# Exploring a nanobody's interface with HapK

Our target was the bacterial REDY-like protein HapK.

Target sequence: MAKYLVLAMTNPLPGRDSEFNEWYDRVAIPAYASLPHVRPLGRYRSVPHDGYEFEMKDIGFEYLSVYEIETDDLEAAFSEIRVALAKATEEGRYHFSQTIDKGRFFEPVFVQI

Starting nanobody: QVQLVESGGGLVQAGGTLKLSCAASGSLSDFDVQAWYRQAPGKQRELVASINSDDTTDYADSVKGRFTISKDNAENTLYLRMNSLKPEDTAVYYCKAVWGFPFLALDYWGQGTQVTVSS

Computed backbone of the complex, before any changes:
Amino acid sequence: MAKYLVLAMTNPLPGRDSEFNEWYDRVAIPAYASLPHVRPLGRYRSVPHDGYEFEMKDIGFEYLSVYEIETDDLEAAFSEIRVALAKATEEGRYHFSQTIDKGRFFEPVFVQI
Amino acid sequence: QVQLVESGGGLVQAGGTLKLSCAASGSLSDFDVQAWYRQAPGKQRELVASINSDDTTDYADSVKGRFTISKDNAENTLYLRMNSLKPEDTAVYYCKAVWGFPFLALDYWGQGTQVTVSS
């Protein structure tokens, strides 16, 4: 069994932060927590910080949601997760966000070493 | 499953106009038809136009001012109006939809519609 982190790096559409956060907290995270293999690890907002003597690159994302997936076959786990999410959607337990900027989204996946 | 069907392609003379449509159907709900791509023979597929949930749009530089993307949310149908067509616009045009955004999203592609612009 290997552990993977899925890092959803997102921005709300302009002026939609409240709706964006409410969707994540009330719809997305509860639904994702019920999916096979998936353990939500928390949501985070970027913070500026001072003290660096060098220029830091801006990654361009205001919010982060972190998930752990534990599996011995990542592609099979993704397939199972998507089937379960589709069922949750059909049953009214999930719906897609209307408030995420699709042009500023990145979701890298890392494996624990 | 989600099916995307492009239509409206064809043969048109340079300077002409075409309107492409992409109709989404299937058993899955909550997917979003969001972008047009094109692929000319021997070239990589390239983004032509995209539309965000707040209806803001983005265009490839080569089509700005000539092409307009739009969406009918009630019918979940995506459009591309192409004006002032040039021979270099000749390609197969594909629409793209995204399901499951943002978490582990899947892309769905249509079969494509041929656009041929003659001089």

Every structure and outcome here came from prediction, with no affinity ever measured.

## 1. F101Y

We began with F101Y, which ranked far below the starting design. In the nanobody's CDR3 loop, Phe101 had rested against HapK's Ile100, Lys102 and Phe105. With tyrosine, no reliable binding arrangement emerged, perhaps because the added hydroxyl suited that largely nonpolar patch poorly.

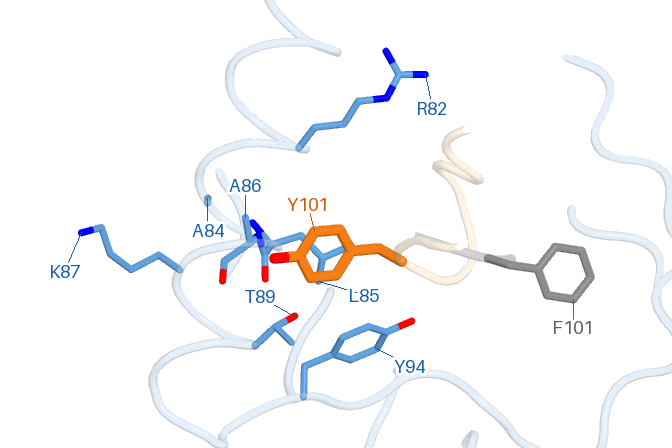
F101Y on the earlier pose near target Leu85 and Tyr94, with the old side chain gray, the new orange and target residues blue. These views use one predicted model apiece and draw its polar contacts as dashes; the discussion ignores those that don't recur across predictions.

## 2. D54M

D54M, in CDR2, was predicted to weaken binding greatly. The aspartate had touched target Leu13, so hydrophobic methionine might seem a natural fit. Yet the complex became uncertain, which that contact alone did not explain.

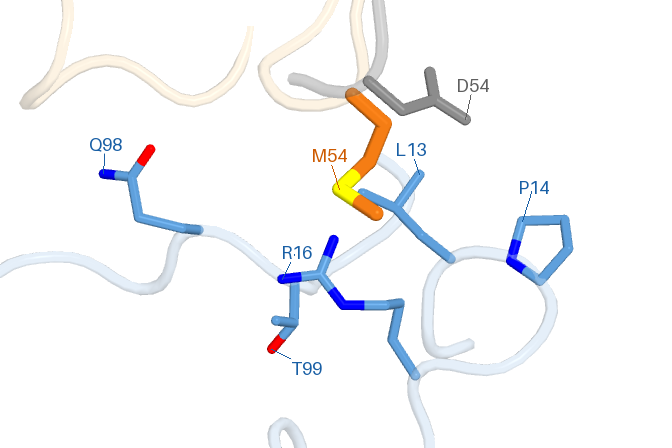
D54M overlaid on the earlier pose, with target Leu13, Arg16 and Gln98.

## 3. L28P, F103W, L104M

Together, L28P, F103W and L104M scored far below the incumbent, still our starting design. CDR1's Leu28 had no consistent partner. In CDR3, however, Phe103 had nestled among target Val6, Tyr32, Leu35, Val38 and Tyr67, and Leu104 against target Val6, Phe78 and Ile81. The candidate could not be placed reliably. Disturbed hydrophobic packing was plausible, though no mutation could be singled out.

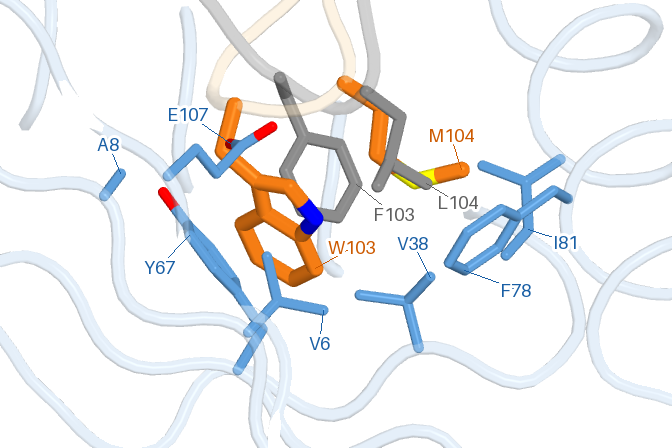
F103W and L104M on the earlier pose, with target Val6, Tyr67 and Phe78.

## 4. S27Y, F103L, L104W

The combination S27Y, F103L and L104W ranked far lower. CDR1's Ser27 had made no lasting contact, while the CDR3 mutations reversed the order of aromatic and aliphatic side chains. The pose became doubtful, suggesting that staying hydrophobic was not enough, although Tyr27 in the binder could also have contributed.

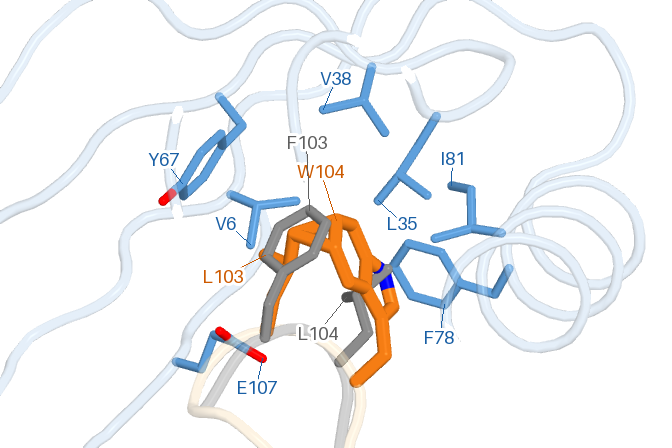
F103L and L104W, with target Leu35, Tyr67 and Ile81.

## 5. D30P, S53D, P102L

D30P, S53D and P102L were predicted to impair binding severely. CDR1's Asp30 had met target Thr89 and Phe96, CDR2's Ser53 had only grazed HapK, and CDR3's Pro102 had fitted against target Trp23, Ile100 and Phe105. No convincing complex remained. Proline restricts the backbone, so adding or removing one may have reshaped a loop.

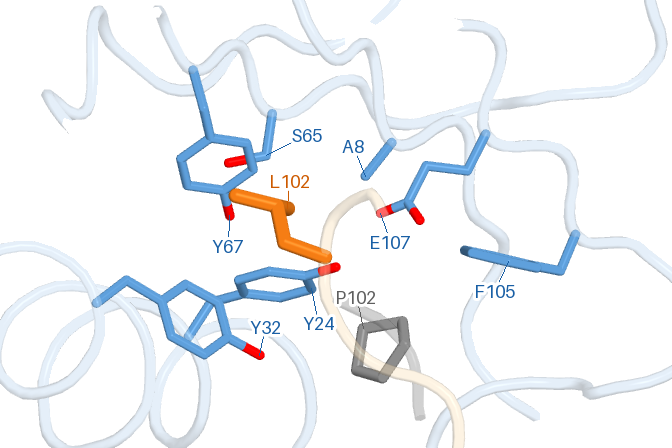
P102L on the earlier pose, with target Tyr24, Tyr32 and Phe105.

## 6. D30N, S53D, L106V

D30N, S53D and L106V ranked higher, and all were carried forward. The binder's Asn30 kept its neighbors and added a hydrogen bond to target Thr89. Its Asp53 leaned on target Gln98 and formed a salt bridge with positively charged Lys102. In CDR3, Val106 touched target Arg82, as leucine had. The new polar contacts offered a likely explanation, but the credit belonged to the set.

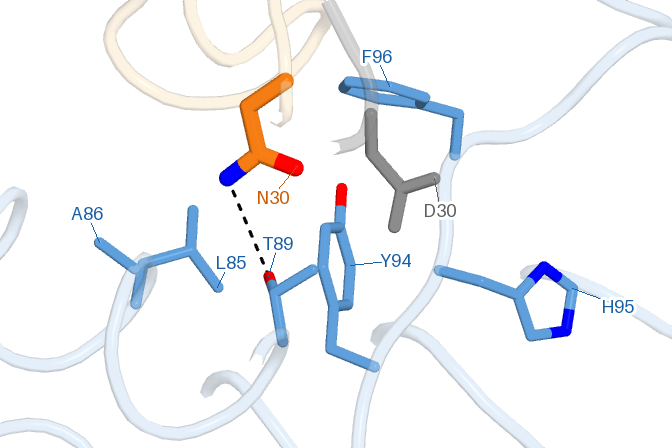
D30N, with target Thr89 and Phe96.

## 7. N30S, F101V, L104Q

Against this new incumbent, N30S, F101V and L104Q ranked far lower. They shortened the side chain bonded to target Thr89, removed the ring beside target Phe105, and put a polar amide where leucine had met target Phe78. Any of these might explain the uncertain placement.

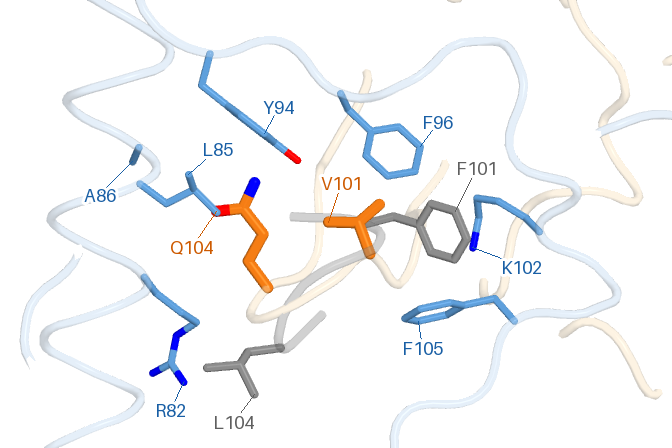
L104Q and F101V, with target Arg82, Phe96 and Phe105.

## 8. P102F

P102F alone scored far below the incumbent. Compact proline had sat against target Trp23, Ile100 and Phe105, whereas phenylalanine yielded no dependable pose. As with leucine earlier, extra bulk or lost rigidity may have been responsible.

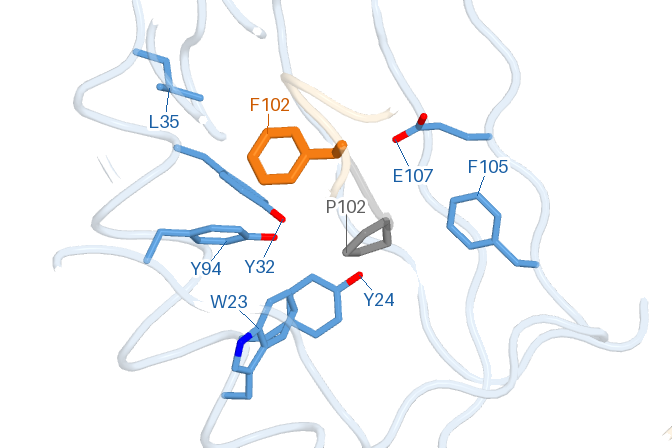
P102F on the earlier pose, with target Trp23, Tyr24 and Phe105.

## 9. D54T

A large predicted loss of binding followed D54T. Threonine gave up target Leu13 and merely brushed Gln98. The nanobody shifted, and its Asn30 lost target Thr89 and Phe96, hydrogen bond included. Notice how a CDR2 mutation reached all the way to CDR1.

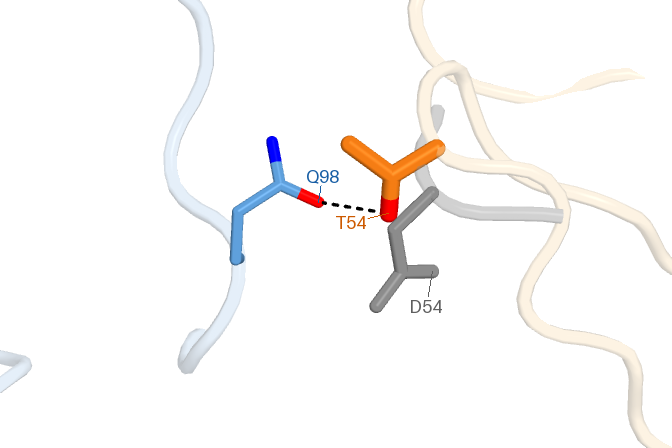
D54T and target Gln98, with the old binder laid onto the new pose.

## 10. F103W

Tried by itself, F103W ranked far lower. Phenylalanine had fitted among target Tyr32, Leu35, Val38 and Tyr67, but tryptophan left the complex unresolved. The larger ring probably exceeded the available room.

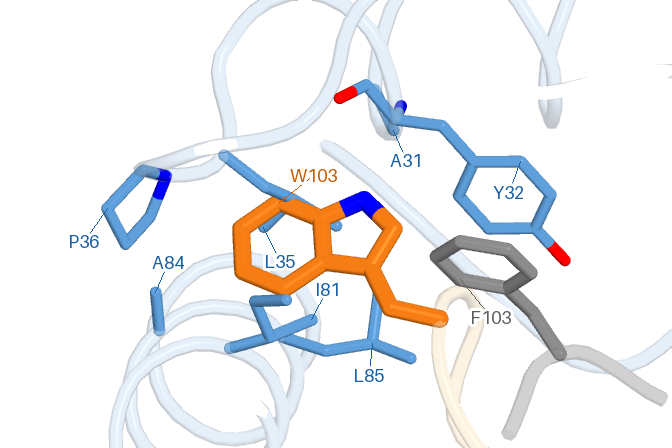
F103W on the earlier pose, with target Tyr32, Leu35 and Ile81.

## 11. D54P

D54P scored below the incumbent. Proline lost target Leu13, as did the binder's Asn52, while its Asp53 lost target Gln98 and the salt bridge to Lys102. New contacts, from binder Ser29 to target Thr89 and binder Asn52 to target Lys102, apparently did not compensate. Aspartate may have helped hold CDR2 in shape.

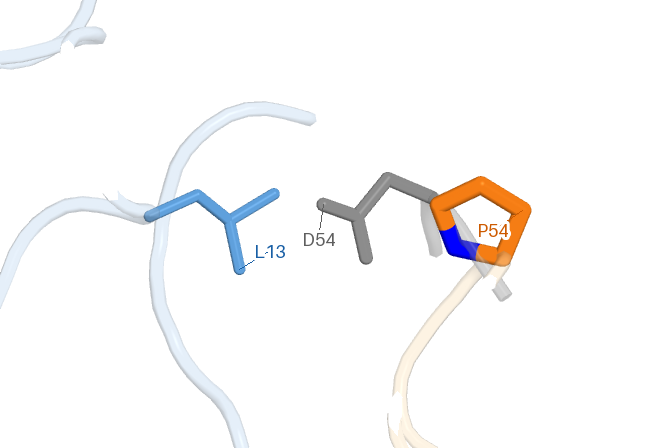
D54P, with target Leu13.

## 12. V106R

V106R was predicted to weaken binding. Like valine, arginine lay against target Arg82, but it brought positive charges together, making repulsion a likely cause. The binder's Asp32 also lost its packing against target Lys102.

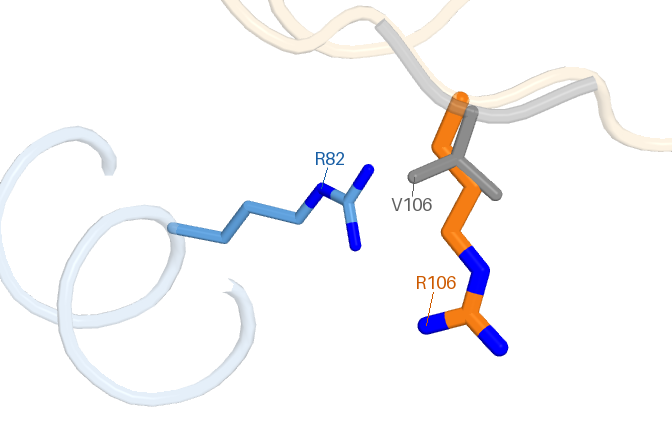
V106R, with target Arg82.

## 13. F103E

With F103E, the candidate ranked far lower. A carboxylate replaced the ring that had sat among target Tyr32, Leu35, Val38 and Tyr67, and no trustworthy arrangement appeared. Burying charge there would presumably be costly.

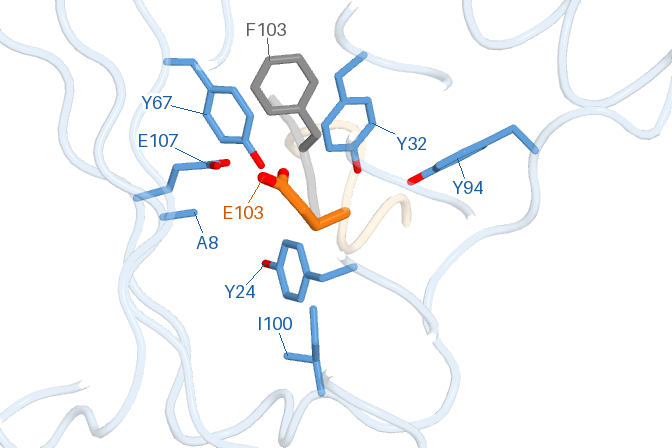
F103E, with target Tyr32, Tyr67 and Glu107.

## 14. N30G

N30G was predicted to improve binding, and this candidate became the incumbent. Glycine surrendered the hydrogen bond to target Thr89 and only skimmed Phe96. Meanwhile the binder's Trp99, already against target Arg82, Leu85 and Ala86, gained contact with Phe96. Removing a side chain may have let the aromatic rings meet, outweighing the lost bond.

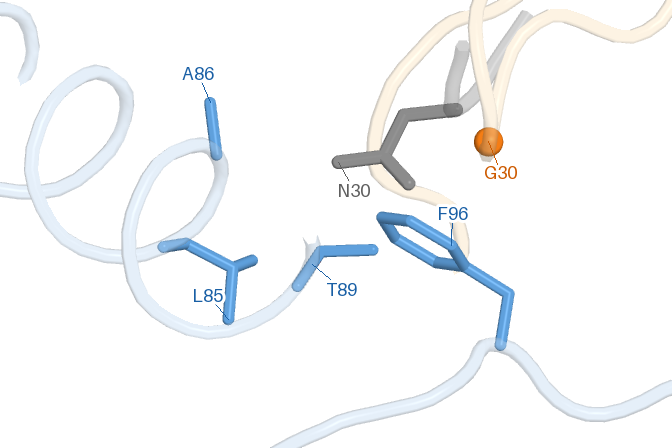
N30G, with target Thr89 and Phe96.

## 15. F101W

F101W ranked lower than the updated incumbent. Tryptophan retained target Lys102 and Phe105 but lost Ile100, and binder Val98 parted from Lys102. Binder Pro102 reached target Tyr24, and binder Ala105 gained a backbone hydrogen bond to target Glu107. Even so, phenylalanine seemed the better fit.

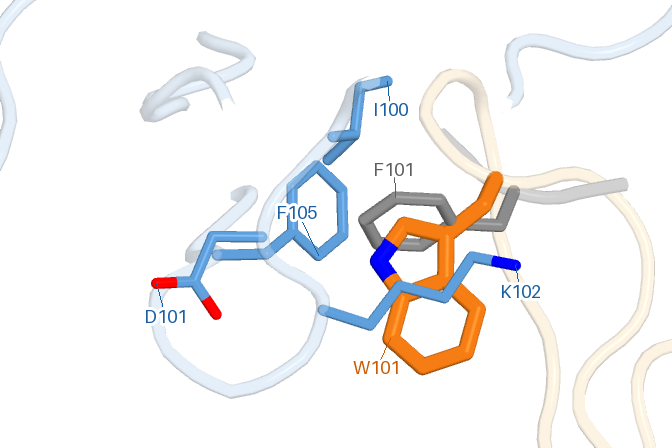
F101W, with target Ile100, Lys102 and Phe105.

## 16. D54G, V98T, L104M

D54G, V98T and L104M together scored far below the incumbent. The replaced residues had touched HapK at Leu13, at Lys102 and around Phe78, respectively. Without a credible pose, the contacts could not tell us whether flexibility, polarity or altered shape mattered most.

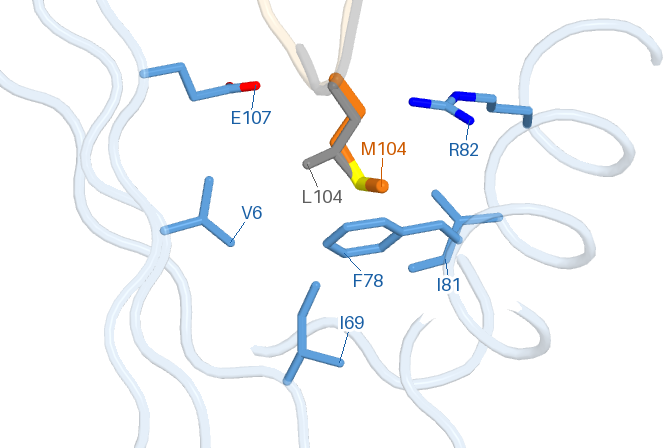
L104M, with target Val6, Phe78 and Ile81.

## 17. D32T

In CDR1, D32T was predicted to impair binding sharply. Neutral threonine touched target Phe96 but lost the salt bridge to Lys102. Although binder Val33 now met that lysine, binder Asn52 lost target Leu13 and its hydrogen bonds to Asp101 and the Lys102 backbone. The charge pair probably anchored this wider network.

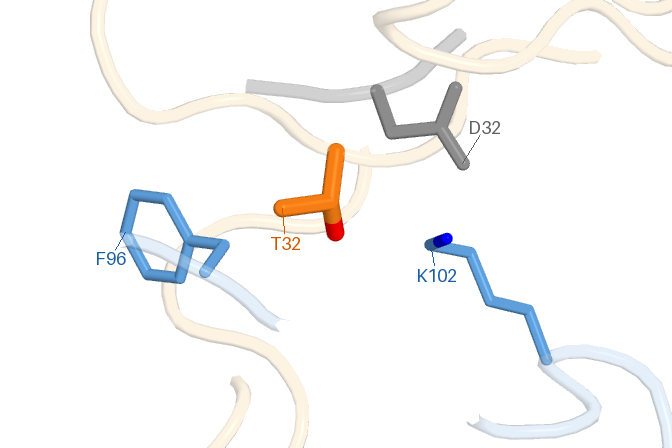
D32T, with target Phe96 and Lys102.

## 18. L104T

L104T ranked far lower. Leucine had contacted target Val6, Phe78 and Ile81 while its backbone hydrogen-bonded to Arg82 and Glu107. With threonine the placement was unreliable, possibly because a short, polar, beta-branched side chain could not support that fit.

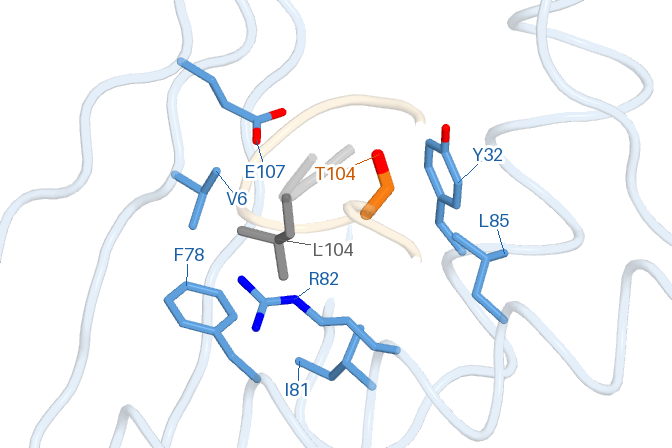
L104T, with target Val6, Phe78 and Arg82.

## What the predictions favored

The best design was candidate 14, which ranked far above the start and had a confidently predicted interface. Its net mutations were D30G, S53D and L106V.

Final sequence: QVQLVESGGGLVQAGGTLKLSCAASGSLSGFDVQAWYRQAPGKQRELVASINDDDTTDYADSVKGRFTISKDNAENTLYLRMNSLKPEDTAVYYCKAVWGFPFLAVDYWGQGTQVTVSS

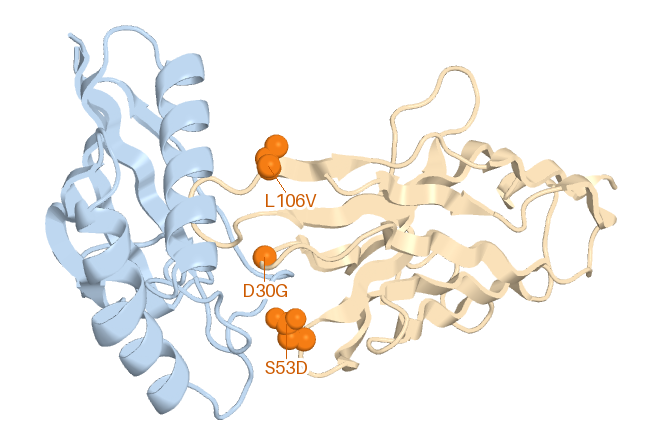
The final complex, with HapK pale blue, the nanobody pale orange and side chains differing from the start as orange spheres.

So what did HapK want? The predictions favored a closely fitted hydrophobic CDR3: Trp99 beside target Phe96, Phe101 and Pro102 against target Ile100 and Phe105, Phe103 among target Tyr32 and Tyr67, and Leu104 against target Phe78 and Ile81.

Around target Lys102 they favored acidic and polar partners, with binder Asp32 and Asp53 supplying salt bridges, Asn52 hydrogen bonds, and Asp54 perhaps supporting the loop. At binder position 30, glycine was preferred to asparagine.

They disfavored positive charge beside target Arg82, replacing the binder's Asp32 or Asp54, and every tested change to its positions 101 through 104, whether larger, smaller or more polar.